The target is the TM2 domain-containing protein from Candidatus Pullichristensenella.

Target sequence: MEYMPKEKEQTKSKWLALFLAWACQLHLLYLGRPGEFFKRTLIGITLIGTLPWAYWWIRDIFQIATGKINQDANGVPLR

Starting minibinder sequence: GIVVLRVKLILKAVKGADKIAKDEDDNDKESVKNVKKYALPAIIILTKEGKDLGLLSDDEVEVAEKAIEELKELAQ

Modelled complex:
Amino acid sequence: MEYMPKEKEQTKSKWLALFLAWACQLHLLYLGRPGEFFKRTLIGITLIGTLPWAYWWIRDIFQIATGKINQDANGVPLR
Amino acid sequence: GIVVLRVKLILKAVKGADKIAKDEDDNDKESVKNVKKYALPAIIILTKEGKDLGLLSDDEVEVAEKAIEELKELAQ
């Protein structure tokens, strides 16, 4: 039972989020957005859907790297 | 194909995240557990839909099914 991090705001790894984002947008699962992940995944199976999927992929990588995405779905900050 | 590459990349990424989380605090371990929880049905669905749409060869289906089994082991 670990309580010291629970007394302070918990954080998530920016680098792990970037790694997962690069690897098929898995950052959505890491950051607590599984519905969006599945929606994008199903869209990306189609030939036409590949275009918006690739756009979201590149956009989210830049947004994490530049700090525009700096919290998960629950407000937990990225360190 | 692209479908099997996505399946393989998902498995590889989950393996990497699992290894990284073993050295992290409890929040990252729990978050990576959630990644594993949802990644398993994701590759199952990708494999099934890819097969139904004719996007996977017989060899690629076998590779994807092995990836599903590996991820099941990780998600335990």
């Amino acid at each position: 039972m670990e309580y010291m991090p629970k007394e302070k705001e918990q954080t998530k790894s920016k680098w792990l989020a970037l790694f997962l984002a690069w690897a098929c947008q898995l950052h959505l699962l890491y950051l607590g957005r599984p519905g969006e992940f599945f929606k994008r995944t199903l869209i990306g199976i189609t030939l036409i859907g590949t275009l918006p999927w690739a756009y979201w992929w590149i956009r989210d990588i830049f947004q994490i790297a530049t700090g525009k995405i700096n919290q998960d779905a629950n407000g937990v900050p990225l360190r | 194909g692209i479908v099997v590459l996505r399946v393989k990349l998902i498995l590889k990424a989950v393996k990497g995240a699992d290894k990284i989380a073993k050295d992290e605090d409890d929040n990252d371990k729990e978050s990576v557990k959630n990644v594993k929880k949802y990644a398993l049905p994701a590759i199952i669905i990708l494999t099934k839909e890819g097969k139904d749409l004719g996007l996977l060869s017989d060899d690629e289906v076998e590779v994807a099914e092995k990836a599903i089994e590996e991820l099941k082991e990780l998600a335990q």

Nothing here is measured: every structure and every outcome is a computed prediction.

## Candidate 1

Problem: In the binder, Arg6 lies against target Cys24 and Trp53 and hydrogen-bonds to the Gly44 backbone. Ser31 meets target Tyr30, Leu55 grazes target Ile45, and Val4 has no steady partner. What's the predicted binding outcome of Val4Leu, Arg6His, Ser31Ala and Leu55Lys?

Solution: No meaningful shift, so the start remains the running best. His6 loses the hydrogen bond and only brushes Cys24 and Trp53, while Ala31 still meets Tyr30. The arginine's bond appears dispensable.

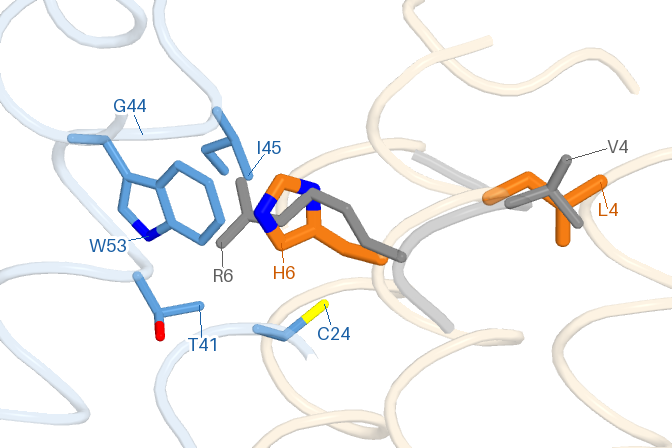
Arg6His and Val4Leu with target Cys24, Gly44 and Trp53; old side chains are gray, new ones orange and target residues blue. Dashes in these pictures mark polar contacts in a single prediction; the text goes by what most predictions agree on, which may be fewer bonds.

## Candidate 2

Problem: Binder Asn27 rests on target Gln10, and binder Ile45 on target Phe38; Val14 and Ala39 graze target Leu26 and Leu29, respectively. Would a Val14Met, Asn27Thr, Ala39Tyr and Ile45Val variant outcompete the running best?

Solution: No, it is predicted to lose heavily. No reliable bound arrangement emerges, so contacts cannot explain why, though tyrosine may be too bulky for position 39.

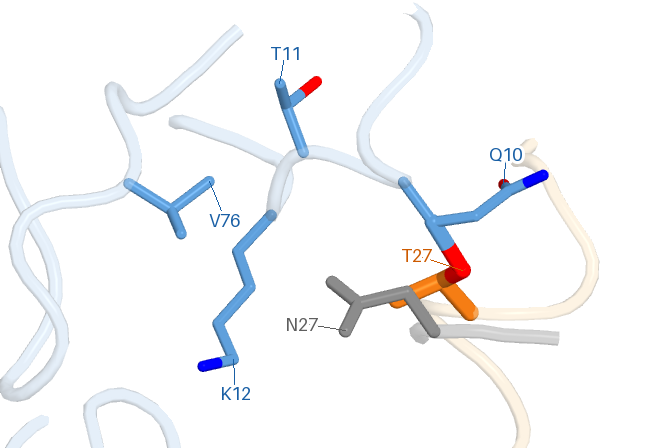
Asn27Thr with target Gln10, Thr11 and Lys12.

## Candidate 3

Problem: In the binder's loop, Asn27 touches target Gln10 and Asp28 hydrogen-bonds to target Tyr30. In helix 2, Leu46 meets target Thr41 and Ile45, and Glu49 also meets that isoleucine. With Asn27Ser, Asp28Leu, Leu46Lys and Glu49Asp, would binding suffer?

Solution: Yes, predicted binding suffers greatly, and the binder cannot be placed with confidence. Removing a hydrogen-bonding side chain and putting charge into a nonpolar contact are both plausible causes.

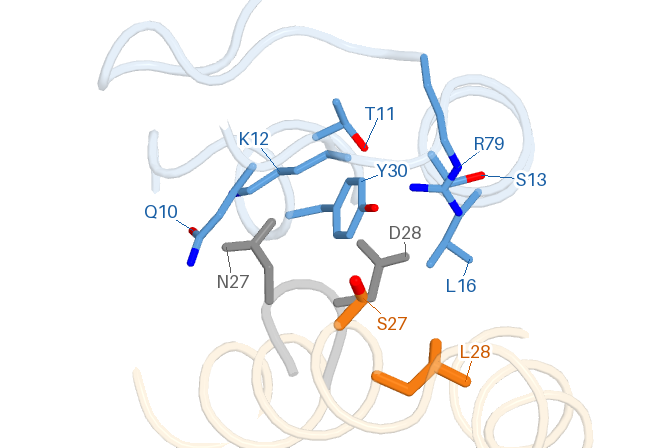
Asp28Leu and Asn27Ser, laid onto the earlier design's pose, with target Gln10 and Tyr30.

## Candidate 4

Problem: Binder Ala17 skims target Leu16, Phe19 and Leu20, and Val14 skims target Leu26. Asn27 and Asp28 engage target Gln10 and Tyr30. What's the outcome of Val14Ile, Ala17Asp, Asn27Tyr and Asp28Glu?

Solution: A large reduction in predicted binding, with no trustworthy complex to inspect. Asp17 could be costly beside a greasy patch, but its effect is not isolated.

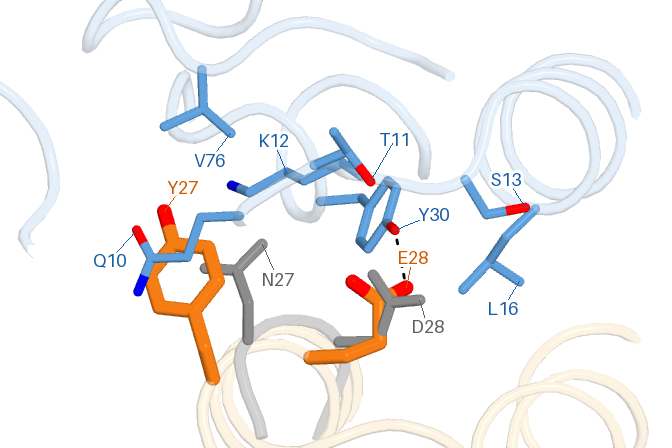
Asp28Glu and Asn27Tyr with target Gln10, Leu16 and Tyr30.

## Candidate 5

Problem: Binder Arg6 engages target Cys24, Gly44 and Trp53, while Ala39 just reaches target Leu29. Would an Arg6Glu and Ala39Val variant outcompete the running best?

Solution: No, it is expected to lose by a wide margin. Its placement is uncertain, and this candidate alone cannot separate the charge reversal from the branched side chain at 39.

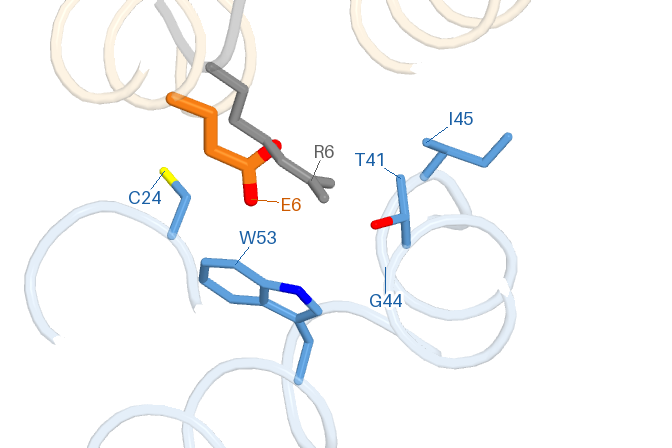
Arg6Glu with target Cys24, Gly44 and Trp53.

## Candidate 6

Problem: Take binder Arg6 again, with those same partners, and Asp26, which has no steady target contact. If Arg6Glu and Asp26Glu were made, would binding suffer?

Solution: No, predicted binding holds steady, and the running best stays. Glu6 keeps only target Cys24, and binder Leu46 loses target Ile45. Since glutamate is tolerated here, suspicion for candidate 5 falls on Ala39Val, perhaps because valine branches close to the backbone and suits a helix poorly.

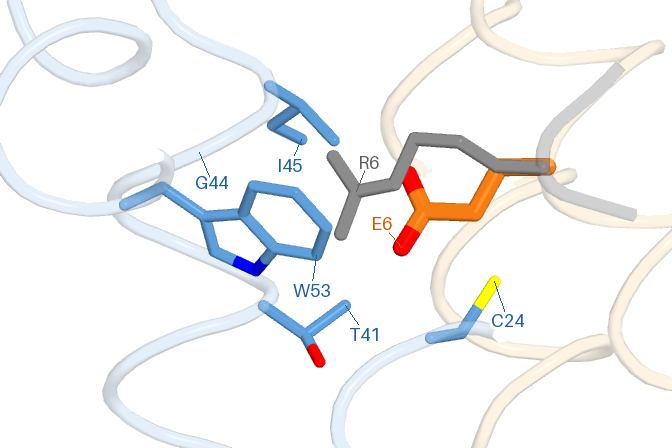
Arg6Glu with target Cys24, Ile45 and Trp53.

## Candidate 7

Problem: Neither Asp25 nor Asp26 in the binder's loop touches the target consistently. What's the binding outcome of Asp25Glu and Asp26Glu?

Solution: No meaningful shift is predicted, and neither is kept. Glu25 just reaches target Glu9, and Glu26 stays free. Retaining the charge at the interface's edge probably changes little.

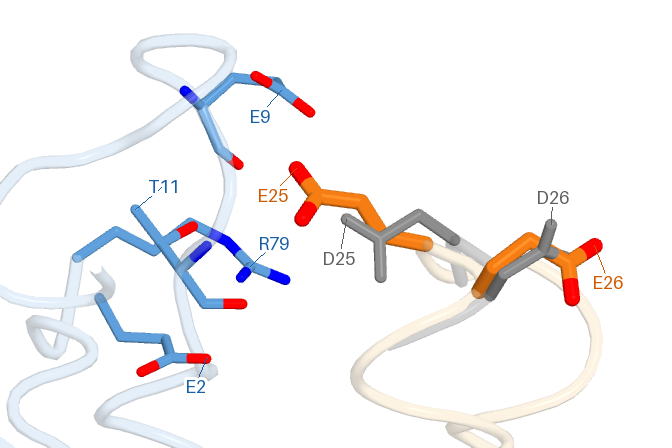
Asp25Glu and Asp26Glu with target Glu9, Thr11 and Arg79.

## Candidate 8

Problem: Binder Leu9 sits against target Ala23 and Cys24, and Ala39 grazes target Leu29. Would a Leu9Met and Ala39Leu variant outcompete the running best?

Solution: No, the prediction is that it loses. Met9 meets target Trp22 and Cys24, and Leu39 reaches target Leu26, Leu29 and Phe37. Binder Leu46 and Leu55 gain contacts too, but Tyr38 and Pro41 lose target Phe38, and Ala42 loses target Phe37. The leucine may wedge helix 2 away from these aromatic rings.

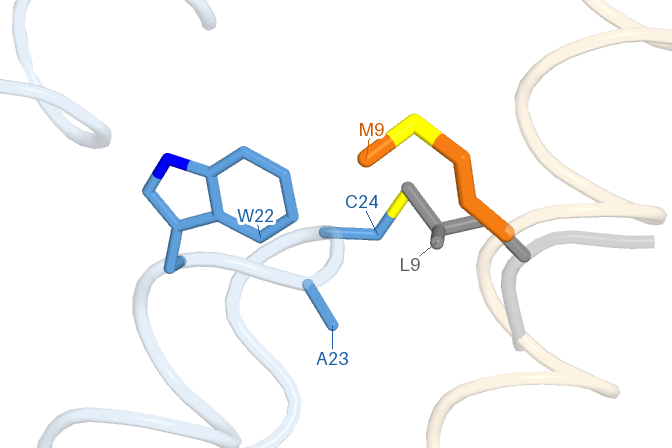
Leu9Met with target Trp22, Ala23 and Cys24.

## Candidate 9

Problem: Binder Asn27 touches target Gln10 and Asp28 hydrogen-bonds to target Tyr30; Asp26 and Val63 have no steady partners. With Asp26Val, Asn27Asp, Asp28Gln and Val63Ile, would binding suffer?

Solution: No, predicted binding improves greatly, and all four substitutions enter the running best. Gln28 keeps the Tyr30 bond, adds one to the target's Thr11 backbone and rests on target Leu16. Val26 brushes Thr11, while Asp27 and Ile63 make no steady contact. Elsewhere, binder Glu24 gains a hydrogen bond to target Ser13, and Ile20 reaches target Phe19.

Glutamine is longer than aspartate and can donate as well as accept hydrogen bonds. That makes it a likely contributor, although the four changes are not separated.

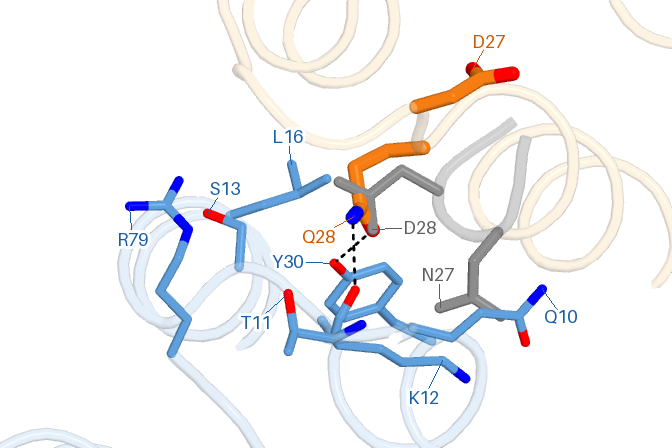
Asp28Gln and Asn27Asp with target Thr11, Leu16 and Tyr30.

## Candidate 10

Problem: Binder Ala13 lies against target Phe19, and Val35 against target Leu29 and Tyr30. What's the outcome of Ala13Ile and Val35Leu?

Solution: A large reduction in predicted binding, leaving no dependable structure of the complex. Both substitutions add nonpolar bulk, so one or both sites may already be full.

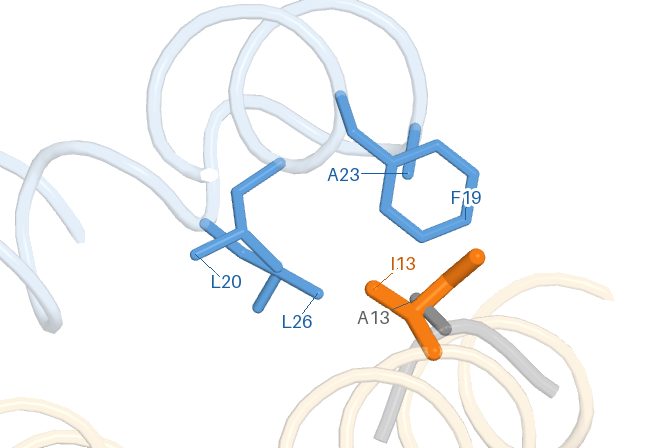
Ala13Ile with target Phe19, Leu20, Ala23 and Leu26.

## Candidate 11

Problem: Binder Gln28 links target Thr11, Leu16 and Tyr30, and Pro41 meets target Phe38. Would a Gln28Tyr and Pro41Trp variant outcompete the running best?

Solution: No, it is predicted to lose. Trp41 still meets Phe38, but Tyr28 finds no steady partner, and binder Glu24 no longer nestles against target Ser13. A rigid ring probably cannot reproduce the glutamine's bridge.

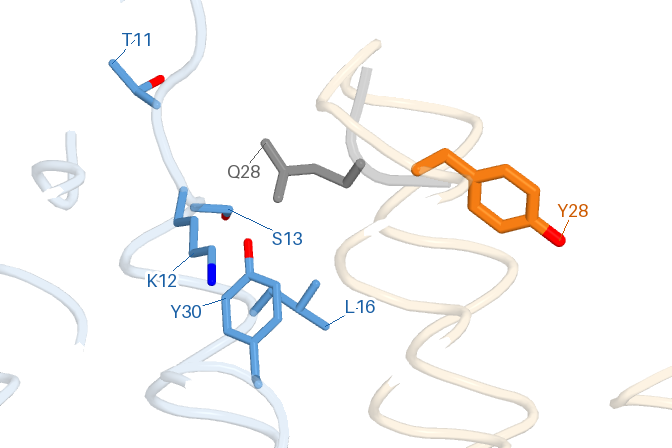
Gln28Tyr with target Thr11, Leu16 and Tyr30.

## Candidate 12

Problem: Binder Ser31 touches target Tyr30, and binder Tyr38 spans target Leu29, Pro34 and Phe38. If Ser31Leu and Tyr38Phe were made, would binding suffer?

Solution: Yes, modelled binding suffers severely. The binder shifts, with Leu31 against target Leu20, Leu29 and Tyr30. Binder Phe38 and Val35 lose target Leu29, and Gln28 loses both hydrogen bonds. Bulk at 31 may pry the loop away, though the missing tyrosine hydroxyl could also matter.

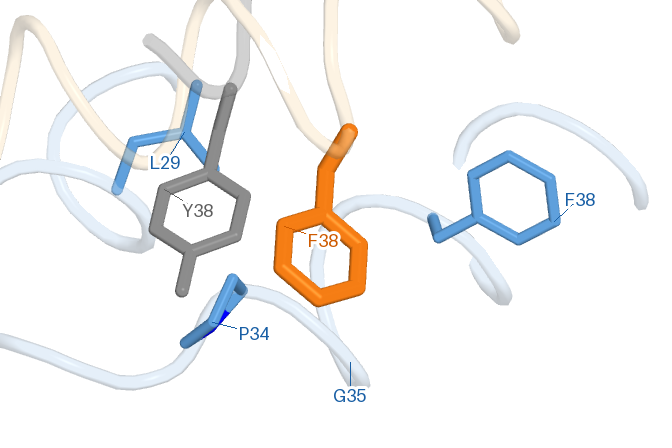
Tyr38Phe with target Leu29, Pro34 and Phe38.

## Candidate 13

Problem: Binder Ile20 nestles among target Trp15, Leu16 and Phe19, while Glu49 skims target Leu42 and Ile45. What's the outcome of Ile20Leu and Glu49Asp?

Solution: A reduction in predicted binding. Asp49 skims the same residues, but Leu20 only brushes Trp15 and Leu16, and binder Glu24 lets go of target Ser13. Leucine and isoleucine are the same size, so this patch seems sensitive to shape.

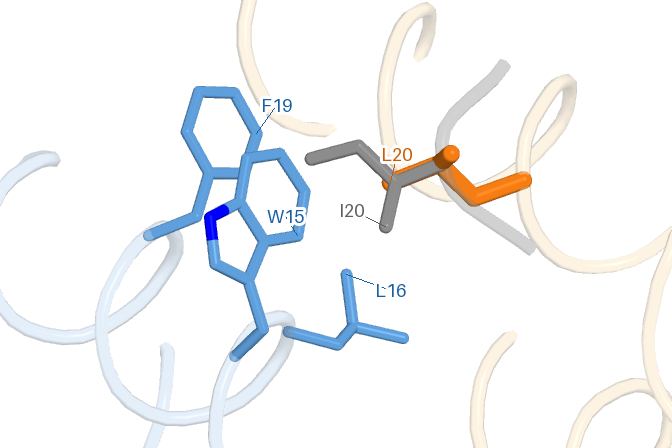
Ile20Leu with target Trp15, Leu16 and Phe19.

## Candidate 14

Problem: Binder Ile20 covers target Trp15, Leu16 and Phe19; Gln28 bridges target Thr11 and Tyr30; Ser31 also meets Tyr30; and Tyr38 spans target Leu29, Pro34 and Phe38. Would an Ile20Leu, Gln28Tyr, Ser31Asp and Tyr38Asn variant outcompete the running best?

Solution: No, it is expected to fall far behind. Leu20 retains only Trp15 and Asn38 only Leu29, while Asp31 stays on Tyr30. Tyr28 moves to target Lys12 and Ser13, bonding to the latter's backbone, and binder Glu24 loses Ser13. The new bond probably cannot repay the lost bridge and thinner nonpolar packing.

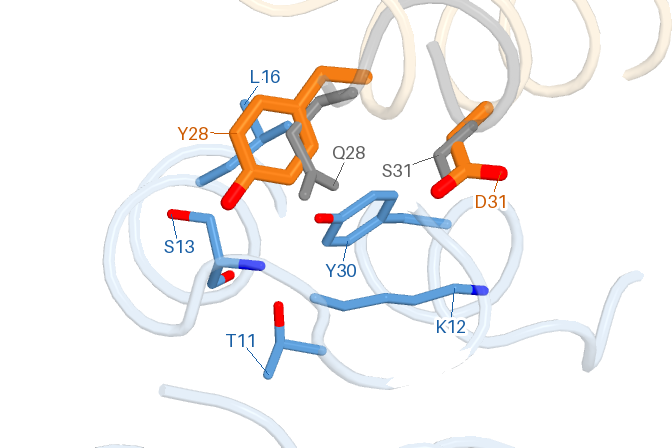
Gln28Tyr and Ser31Asp with target Lys12, Ser13 and Tyr30.

## Candidate 15

Problem: Binder Val3 meets target Ile45, and Arg6 meets target Cys24, Gly44 and Trp53. Glu24 bonds to target Ser13 and forms a salt bridge with target Arg79; Ala42 faces target Phe37 and Phe38. With Val3Met, Arg6Lys, Glu24Leu and Ala42Asp, would binding suffer?

Solution: Yes, predicted binding drops sharply, and no convincing complex forms. Leucine cannot make Glu24's polar interactions, and aspartate would put charge against aromatic rings; either might be responsible.

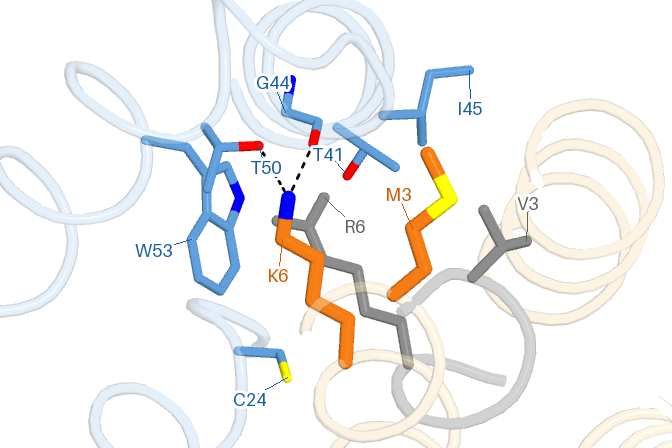
Arg6Lys and Val3Met with target Cys24, Ile45 and Trp53.

## Candidate 16

Problem: Binder Arg6 engages target Cys24, Gly44 and Trp53, and Ala13 meets target Phe19. Asn34 grazes target Leu29, and Ala42 faces target Phe37 and Phe38. What's the outcome of Arg6Met, Ala13Gly, Asn34Asp and Ala42Arg?

Solution: A large reduction in computed binding. Met6 loses Gly44, Gly13 makes only glancing contacts, and Asp34 still grazes Leu29. Arg42 trades Phe38 for a hydrogen bond to target Thr41. Despite new packing elsewhere, binder Ile20 loses target Phe19 and Glu24 loses target Ser13. Glycine may loosen helix 1, and arginine may fit the aromatic patch poorly.

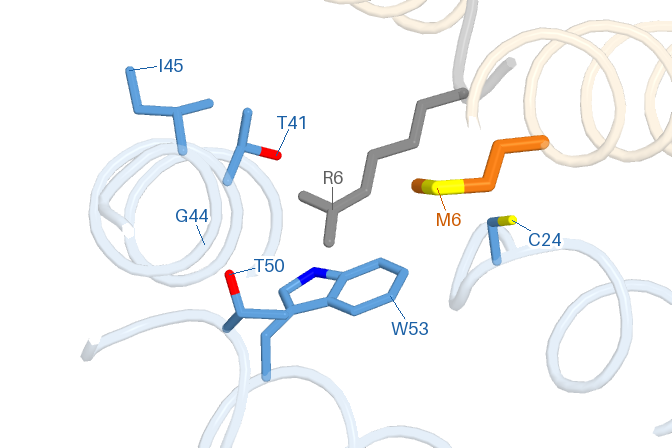
Arg6Met with target Cys24, Gly44 and Trp53.

## Candidate 17

Problem: Binder Arg6 lies against target Cys24, Gly44 and Trp53, bonding to the Gly44 backbone. Leu9 covers target Trp22, Ala23 and Cys24. Would an Arg6His and Leu9Met variant outcompete the running best?

Solution: Yes, it is predicted to, and it becomes the running best. His6 gives up the backbone bond but sits against target Cys24, Ile45 and Trp53, and Met9 keeps leucine's partners. Binder Ile2 gains target Ile45 and Ala13 gains target Leu26, while Pro41 loses target Phe38 and Ala42 loses target Phe37.

A compact ring and a flexible methionine may together seat helix 1 better. Each appears earlier in different company without a gain, so neither earns the credit alone.

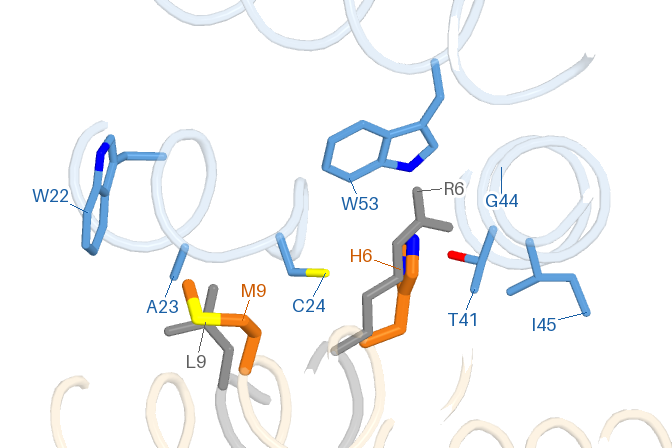
Arg6His and Leu9Met with target Trp22, Cys24, Ile45 and Trp53.

## Candidate 18

Problem: Binder Val3 touches target Ile45, and Gln28 links target Thr11, Leu16 and Tyr30. If Val3Pro and Gln28Asp were made, would binding suffer?

Solution: Yes, predicted binding suffers greatly. Pro3 keeps its partner, but Asp28 holds only Tyr30. Binder Asp27 gains target Glu9, while Glu24 loses target Ser13 and Ala13 loses target Leu26. Aspartate seems unable to span glutamine's site, although proline may also disturb helix 1.

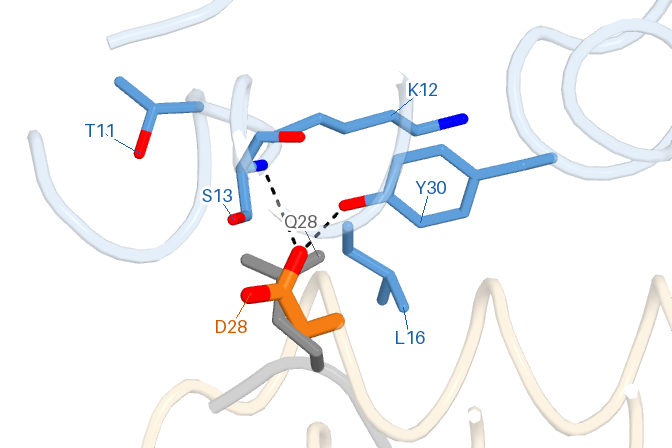
Gln28Asp with target Thr11, Leu16 and Tyr30.

## What the target wants

The overall best is candidate 17, predicted to bind far better than the start, with a confidently modelled interface. It carries Arg6His, Leu9Met, Asp26Val, Asn27Asp, Asp28Gln and Val63Ile.

Final sequence: GIVVLHVKMILKAVKGADKIAKDEDVDQKESVKNVKKYALPAIIILTKEGKDLGLLSDDEVEIAEKAIEELKELAQ

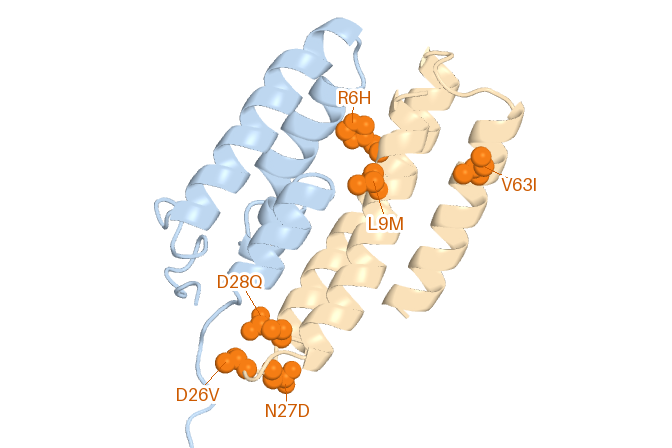
The final complex, with the target pale blue, the binder pale orange and side chains that differ from the start as orange spheres.

The predictions favor two largely nonpolar helical faces joined by a hydrogen-bonding loop. In that loop, they favor binder Gln28, whose amide bridges the target's Thr11 backbone and Tyr30, and Glu24, whose hold on target Ser13 loosens in several losing candidates.

On binder helix 1, they favor His6 paired with Met9 around target Cys24, nonpolar Ile2 and Val3 on target Ile45, Ile10 on target Leu26, and isoleucine's shape at 20 against target Leu16 and Phe19. On helix 2, Val35 covers target Leu29 and Tyr30; binder Tyr38, Ala42 and Ile45 surround target Phe38; and Leu46 meets target Thr41 and Ile45.

The predictions argue against added bulk at binder positions 13, 31, 35 and 39, charge at 17, 42 and 46, and replacing Gln28. These warnings are inferences from substitutions made in groups. Across them, new contacts seem a poor trade when they cost the loop its hydrogen bonds.